# Designing a minibinder against Desulfurella peptide deformylase

This site on peptide deformylase from Desulfurella poses a mixed chemical problem. An exposed strand edge offers backbone hydrogen bonds, nonpolar side chains lie beside it, and lysines and arginines surround them both. A binder has to cover the nonpolar surface without leaving polar groups buried and unpaired.

Target sequence: MIEIVKFPDKLLKKQSLDVDSINNEILSIADKLTFVLDYYNHCVGIAAVQIGYLTRIVAVDVSKTKNKNHGRIIMINPAILEKSLDGIVTKEGCLSIPDYLAYVSRPKKITVGYIDLNGKKQTLEAKRFEAVVIQHEIDHLDGILFIDKIASTDCLIDRI

Starting binder, 76 residues: NEELREEMNRLADEIVDIFNYYRDNGLPFDRDFIRQIDRVHEEMQRLVADEDDPEELVPPIQLDGKPFYFALFFVQ

A model of the two together, with the target as the first chain:
Amino acid sequence: MIEIVKFPDKLLKKQSLDVDSINNEILSIADKLTFVLDYYNHCVGIAAVQIGYLTRIVAVDVSKTKNKNHGRIIMINPAILEKSLDGIVTKEGCLSIPDYLAYVSRPKKITVGYIDLNGKKQTLEAKRFEAVVIQHEIDHLDGILFIDKIASTDCLIDRI
Amino acid sequence: NEELREEMNRLADEIVDIFNYYRDNGLPFDRDFIRQIDRVHEEMQRLVADEDDPEELVPPIQLDGKPFYFALFFVQ
Repeated sequence: MIEIVKFPDKLLKKQSLDVDSINNEILSIADKLTFVLDYYNHCVGIAAVQIGYLTRIVAVDVSKTKNKNHGRIIMINPAILEKSLDGIVTKEGCLSIPDYLAYVSRPKKITVGYIDLNGKKQTLEAKRFEAVVIQHEIDHLDGILFIDKIASTDCLIDRI
Repeated sequence: NEELREEMNRLADEIVDIFNYYRDNGLPFDRDFIRQIDRVHEEMQRLVADEDDPEELVPPIQLDGKPFYFALFFVQ
């Protein structure tokens, strides 16, 4: 059973460490992220820190949206290389903050660089919802939560 | 289709109207503001639930001559 780290646990605010080599530990973490995506019907992204690993790995899968997208992506050491000037406003939540949602503004389009599970460098252009999810998960690796990006607590929505 | 795009445009205009009402009257962007935005957002979601590539059907929301985009889905 995989336990989700919940706010206000201090782990969520810590910087995750770069992956230097893809070994069995890294592959095991990626498998656990995939399990979380499958276990929670509405989960579209998860970062390793949310399952207790301060390691720069995220998993993203927005394929249920019927939008053009890149399917399930495991990103090791992801970095945003470019981001658009125009923005998009999205209602955000995460498994680590079960009680609240909030509207957050983010760049509408990004180019992200990452290492895949085969150790190969990849570059991906994402837009709209997929771009938002990728940025949300990368923020987790930097100890940034979506609630850190709102103007005030008045912007929070109770999750019923 | 053309009818769907017209309705999405009407919903986008409604979001603009809600925002302008609050801004023009000096009202806080509080829980009531968010609830009204949520209602329109949910209507947009229902309207395009069965469409392919539904994000392409969401028009930009024009605020002070600058476009903003409103996502159909939310992160979990």

The structures and binding outcomes described here are computed predictions, with no experimental measurements behind them.

At the start, the binder's second helix lies against target Tyr103, its second strand pairs with target Val89, and its tail reaches target Gly93 and His136. A binder loop meets target Lys66 and Arg128. Each step applies script-chosen substitutions to the running best, and they are carried forward only if the prediction improves.

## The tail and the strand edge

Step 1. Applied to the starting binder, p.Phe74Tyr/p.Gln76His is predicted to be neutral for binding. Binder Tyr74 still rests on target Lys91 but no longer on Leu101. Binder His76 stays against target His42 while giving up the glutamine's hydrogen bonds to Val44 and Arg159. The contacts do not explain why these losses are tolerated.

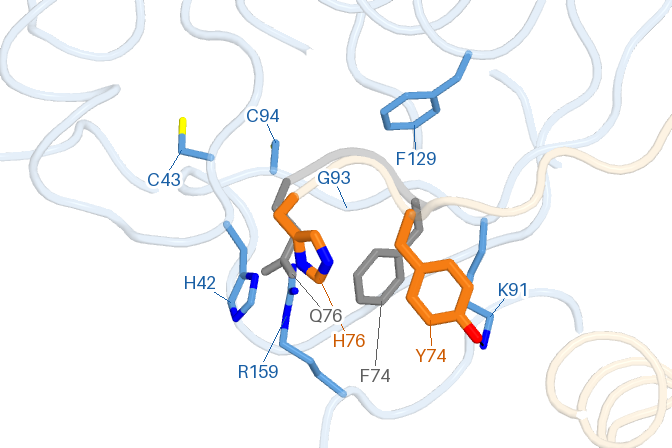
The p.Phe74Tyr/p.Gln76His substitutions, with old side chains in gray, new ones in orange, and target residues including His42, Lys91 and Arg159 in blue. Each close-up shows one of several predicted models, with close polar atoms joined by dashes; a bond that most other predictions lack is treated as absent in the text.

Step 2. When p.Phe29Leu/p.Phe70Met is introduced, modelled binding is essentially unchanged. Binder Met70 covers target Val89 and Tyr103 as the phenylalanine does, suggesting that a flexible nonpolar chain can stand in for the ring. Binder position 29 only grazes the target, at Asp154 before and Cys155 after.

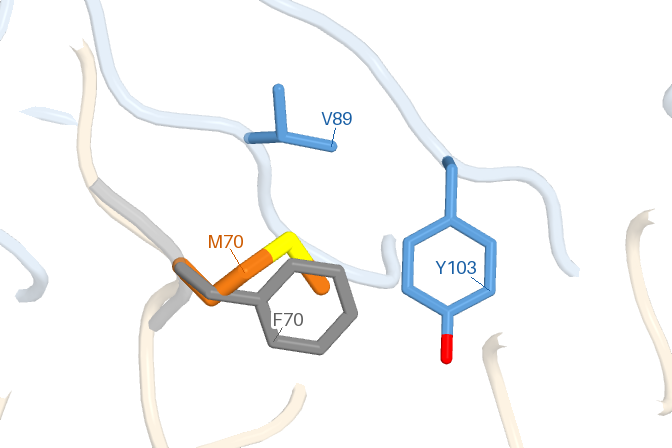
The p.Phe70Met substitution beside target Val89 and Tyr103.

Step 3. Against this target, p.Ala71Ser makes for a better predicted binder and is kept. Like alanine, binder Ser71 sits just past the second strand, touching target Ile88 and Thr90 and bonding backbone to backbone with Val89. Nearby, binder Phe73 gains contact with target Asn67. A small hydroxyl may suit this partly polar spot, although no new hydrogen bond appears.

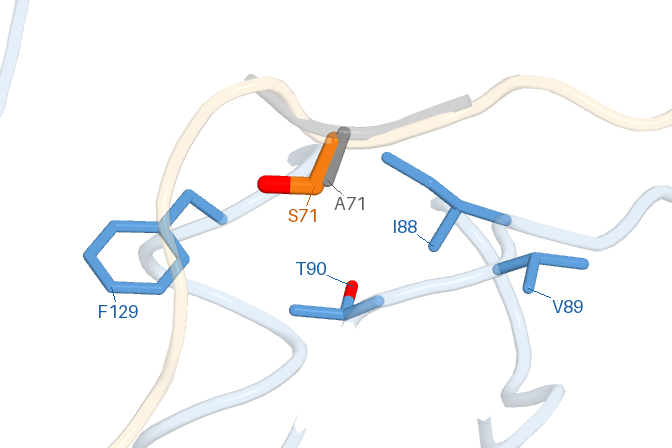
The p.Ala71Ser substitution with target Ile88, Val89, Thr90 and Phe129.

## The acidic loop and the second strand

Step 4. The computed effect of p.Asp53Lys/p.Pro54Asp on binding is neutral. Binder position 53 loses its backbone hydrogen bond to target Lys66. Binder Asp54 replaces the proline's packing against target Lys66 and Asn67 with a hydrogen bond to Asn67. Contacts elsewhere shift in both directions, so gains and losses may cancel.

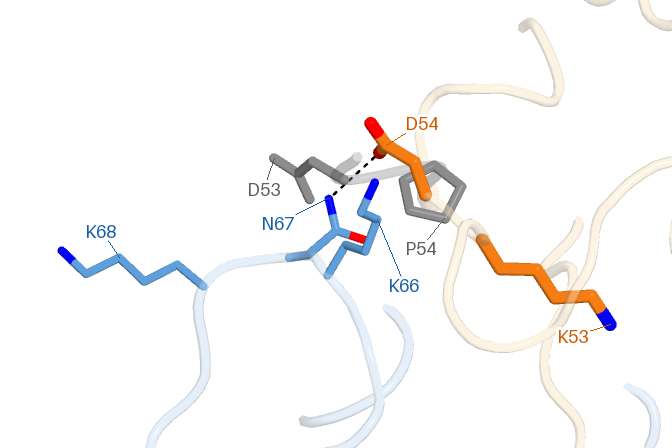
The p.Asp53Lys/p.Pro54Asp substitutions near target Lys66, Asn67 and Lys68.

Step 5. The pair p.Pro67Thr/p.Leu72Met strengthens predicted binding and is carried forward. Binder Pro67 has no persistent target contact, whereas Thr67 touches target Asp86 and forms a backbone hydrogen bond with Gly87. Binder Phe68 also reaches target Val89, although the acidic loop loses contacts with target Lys66 and Asn67. Proline lacks an amide hydrogen, so replacing it plausibly extends the strand pairing. Binder position 72 has no lasting contact in either form, but its contribution cannot be excluded.

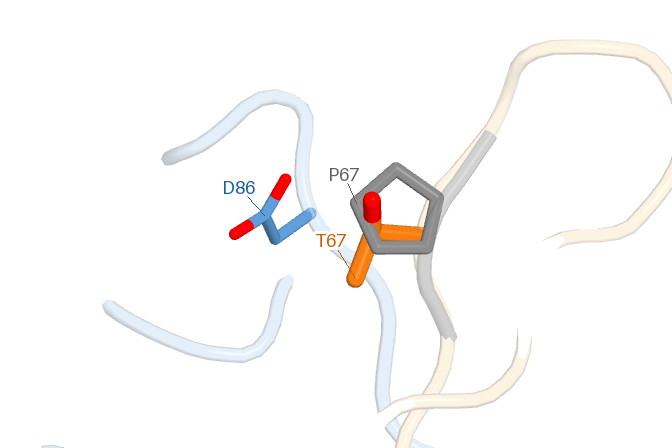
The p.Pro67Thr substitution next to target Asp86.

## Around target Lys91 and Phe129

Step 6. Applied to the running best, p.Asp38Ile/p.Val75Leu is predicted to be highly detrimental to binding. In the second helix, binder Asp38 forms a salt bridge with target Lys91 and a hydrogen bond to Tyr103, while isoleucine retains only the packing on Tyr103. In the tail, binder Leu75 keeps the valine's contacts and adds target Val133. Depriving polar target groups of their partner is the likelier cause, though both substitutions arrive together.

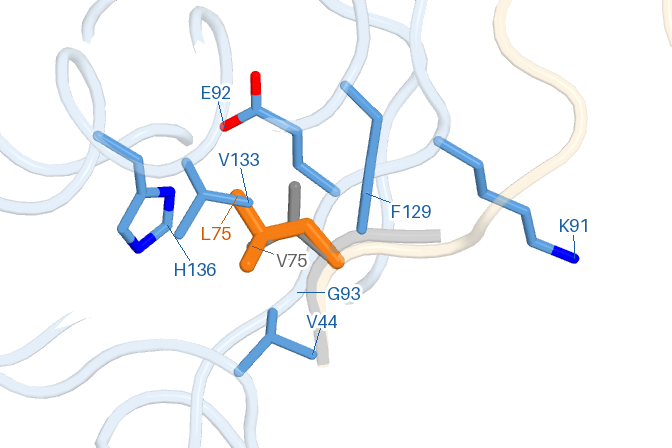
The p.Val75Leu substitution among target Glu92, Phe129, Val133 and His136.

Step 7. When p.Asp30Asn/p.Phe74Gln is introduced, expected binding stays about the same. Binder position 30 skims target Asp154 whether charged or not. Binder Gln74 lies on target Lys91 as phenylalanine does, which suggests that this contact needs no aromatic ring.

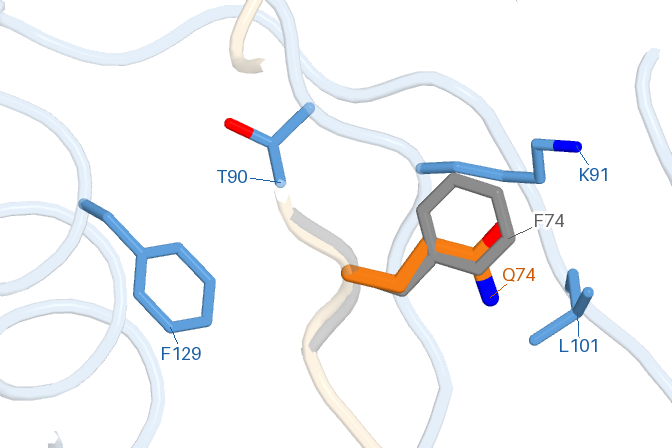
The p.Phe74Gln substitution with target Thr90, Lys91 and Leu101.

Step 8. On its own, p.Phe74Thr makes for a better modelled binder and joins the running best. Binder Thr74 keeps the contact with target Lys91, and binder Arg31 loses a hydrogen bond to the backbone of target Leu156, so the contacts do not account for the gain. One possibility is that the β-branched threonine favors an extended tail.

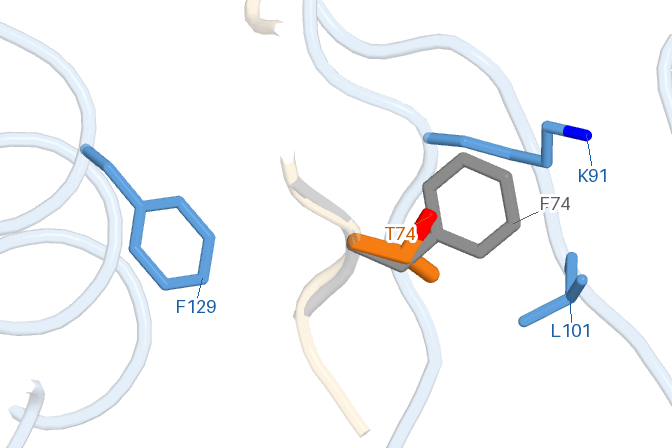
The p.Phe74Thr substitution near target Lys91, Leu101 and Phe129.

Step 9. The predicted effect of p.Ser71Tyr on binding is strongly negative. Binder Tyr71 keeps the serine's contacts, reaches target Phe129 and hydrogen-bonds to Asn67. Other contacts appear too, but binder Thr67, Phe70 and Phe73 part from target Asp86, Tyr103 and Asn67, respectively. The large ring probably fits only by displacing its neighbors.

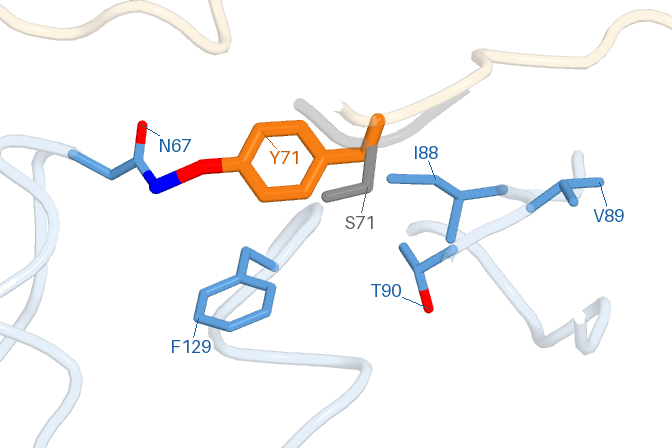
The p.Ser71Tyr substitution with target Asn67, Ile88, Thr90 and Phe129.

Step 10. The pair p.Val58Ser/p.Val75Leu strengthens computed binding and is retained. Binder Leu75 preserves the backbone hydrogen bonds with target Lys91 and Gly93 and the packing on Glu92, Phe129 and His136, and again adds Val133. The longer side chain may fill this pocket better. Binder loop position 58 makes no consistent target contact before or after, but could act indirectly. This result also points to p.Asp38Ile as the problem in step 6.

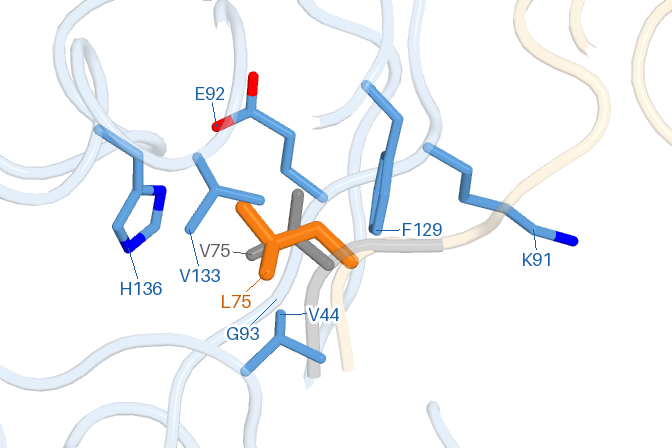
The p.Val75Leu substitution with target Lys91, Gly93, Val133 and His136.

## The second strand and the second helix

Step 11. In this binder, p.Phe68Trp/p.Phe70Ile is predicted to be neutral for binding. Binder Trp68 spreads beyond target Val89 onto Gly87 and Ser105, while the smaller Ile70 of the binder keeps target Val89 but loses Tyr103. Surface gained at one strand position may offset surface lost at the other.

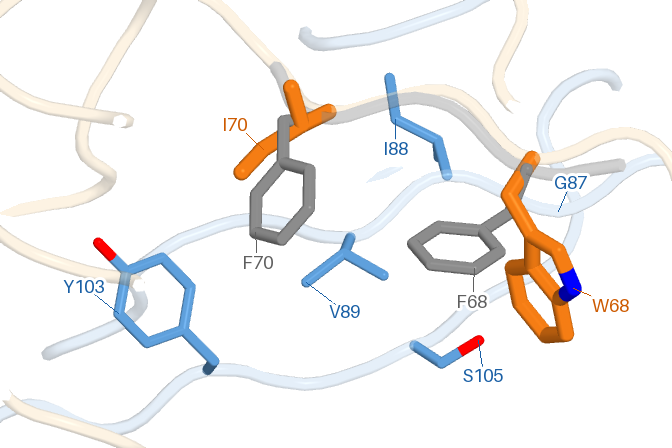
The p.Phe68Trp/p.Phe70Ile substitutions facing target Gly87, Val89, Tyr103 and Ser105.

Step 12. When p.Ile34Lys is introduced, modelled binding is greatly weakened. Binder Ile34, in the second helix, rests against target Ile157, whereas the lysine meets Cys155 instead. The likely cost is the loss of a hydrophobic pairing, together with a charge placed beside nonpolar surface.

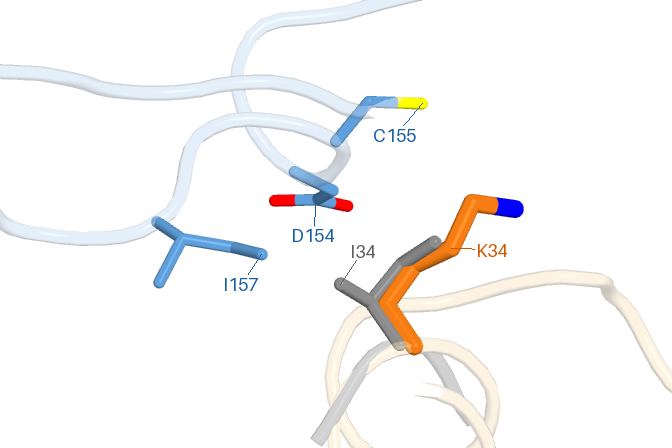
The p.Ile34Lys substitution near target Asp154, Cys155 and Ile157.

Step 13. The pair p.Tyr69Thr/p.Thr74Tyr makes for a binder of much the same predicted strength. Binder Thr69 maintains backbone pairing with target Gly87 and Val89, and hydrogen-bonds to Lys108 where the tyrosine packs against it. Binder position 74 stays on target Lys91, and binder Asp53 gains a salt bridge with target Arg128. Given step 8, these new polar contacts might mask a cost of restoring a ring at 74.

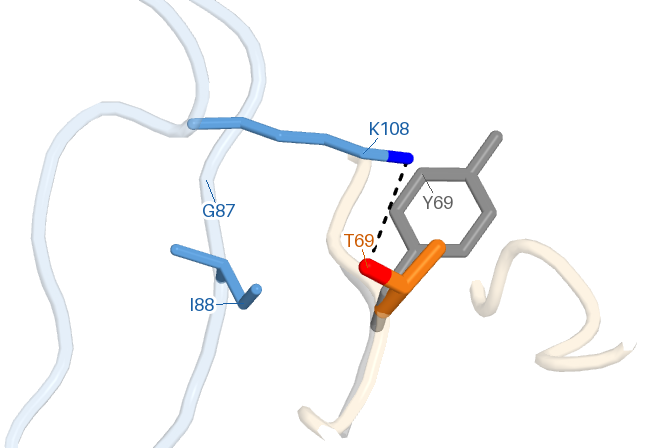
The p.Tyr69Thr substitution with target Gly87, Ile88 and Lys108.

## The loops and the scaffold behind them

Step 14. The effect of p.Glu56Tyr/p.Ser71Ile on computed binding is sharply negative. Binder Glu56 touches target Asn67 and forms a salt bridge with Arg128, while the tyrosine finds no stable partner. Binder Ile71 keeps the serine's contacts and adds target Phe129, as Tyr71 does in step 9. Lost charge pairing, crowding at 71, or both could be responsible.

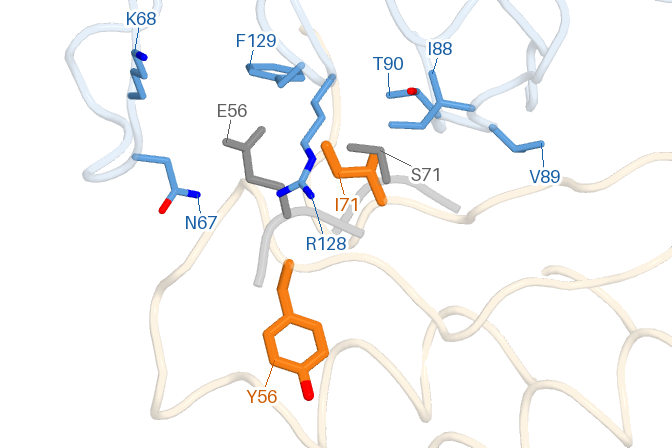
The p.Glu56Tyr/p.Ser71Ile substitutions with target Asn67, Ile88, Arg128 and Phe129.

Step 15. The pair p.Phe19Tyr/p.Ile61Leu strengthens predicted binding and is kept. These binder positions lie in the first helix and first strand, and neither holds a target contact before or after. Elsewhere, binder Asp53 and Glu55 engage target Asn67, Glu55 also meets target Phe129, and binder Phe68 leaves target Val89. A change within the fold may reposition the acidic loop, but neither substitution can be credited alone.

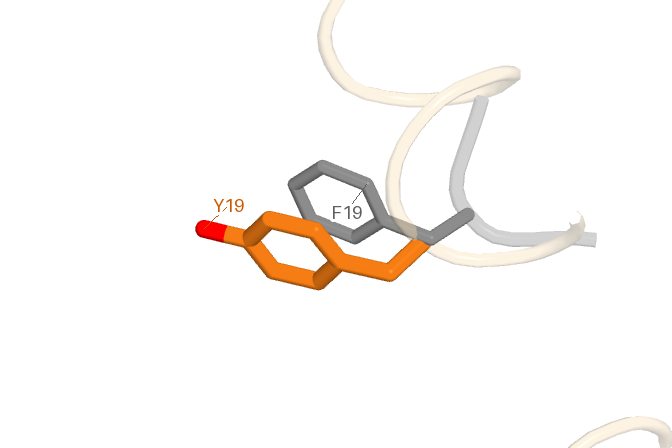
The p.Phe19Tyr substitution, with no target residue near enough to be drawn.

Step 16. Applied to the running best, p.Glu56Phe/p.Leu75Val is predicted to be very damaging to binding. Binder Glu56 here forms salt bridges with target Lys127 and Arg128, and phenylalanine offers no lasting contact in their place. Binder Val75 keeps the backbone bonds but falls short of target Val133. Both losses may matter, and the first echoes step 14.

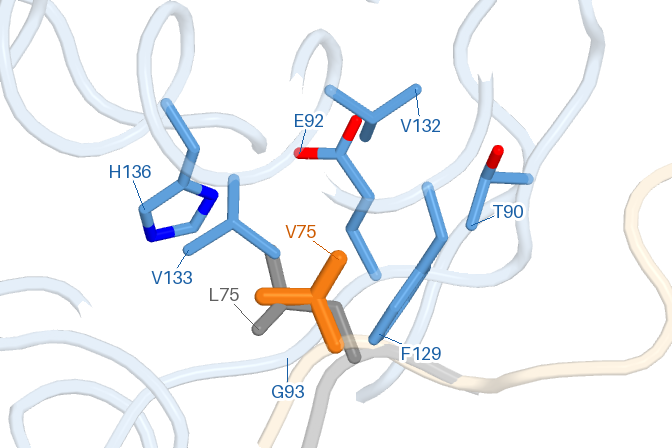
The p.Leu75Val substitution among target Glu92, Phe129, Val133 and His136.

Step 17. When p.Arg31Lys/p.Leu75Met is introduced, expected binding is essentially unchanged. Binder position 31 trades a hydrogen bond to the backbone of target Leu156 for packing on Asp154. Binder Met75 retains the leucine's contacts and adds target Val44, suggesting that the pocket accepts either nonpolar chain.

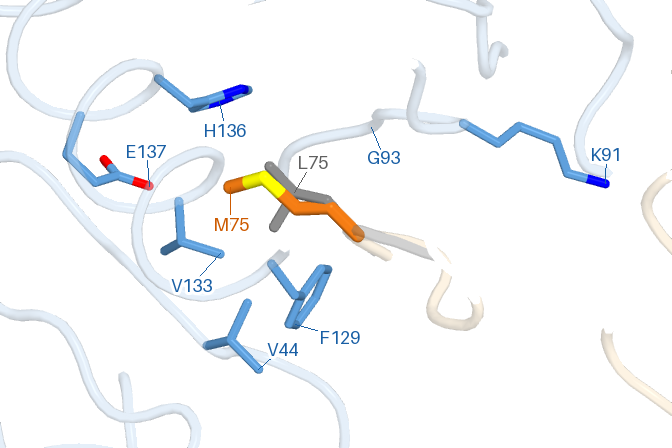
The p.Leu75Met substitution with target Val44, Phe129, Val133 and His136.

## The whole interface

The overall best is the design from step 15, which is predicted to bind far better than the start. It carries p.Phe19Tyr/p.Val58Ser/p.Ile61Leu/p.Pro67Thr/p.Ala71Ser/p.Leu72Met/p.Phe74Thr/p.Val75Leu.

Final sequence: NEELREEMNRLADEIVDIYNYYRDNGLPFDRDFIRQIDRVHEEMQRLVADEDDPEELSPPLQLDGKTFYFSMFTLQ

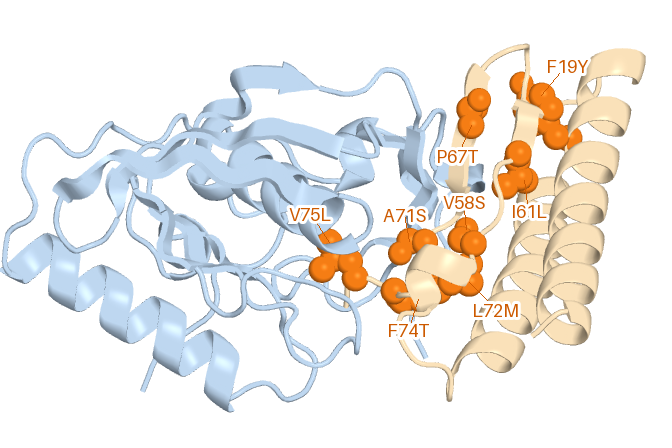
The final complex, with the target in pale blue, the binder in pale orange, and side chains that differ from the start as orange spheres.

The predictions favor a binder whose backbone, at positions 67, 69, 71 and 75, pairs with the target from Gly87 to Gly93. Along that stretch of the binder they favor threonine over proline at 67, a small serine at 71, threonine over phenylalanine at 74, and leucine or methionine at 75. Binder positions 68 to 70 appear more tolerant.

On the flanks, they favor a nonpolar binder residue at 34 against target Ile157, and carboxylates at binder positions 38 and 56, the former facing target Lys91 and the latter Lys127 and Arg128. The preferences at 38, 56, 67 and 75 are inferred from paired substitutions and are less certain. The predictions argue against bulk at 71, lysine at 34, and replacing either carboxylate with a nonpolar or aromatic side chain.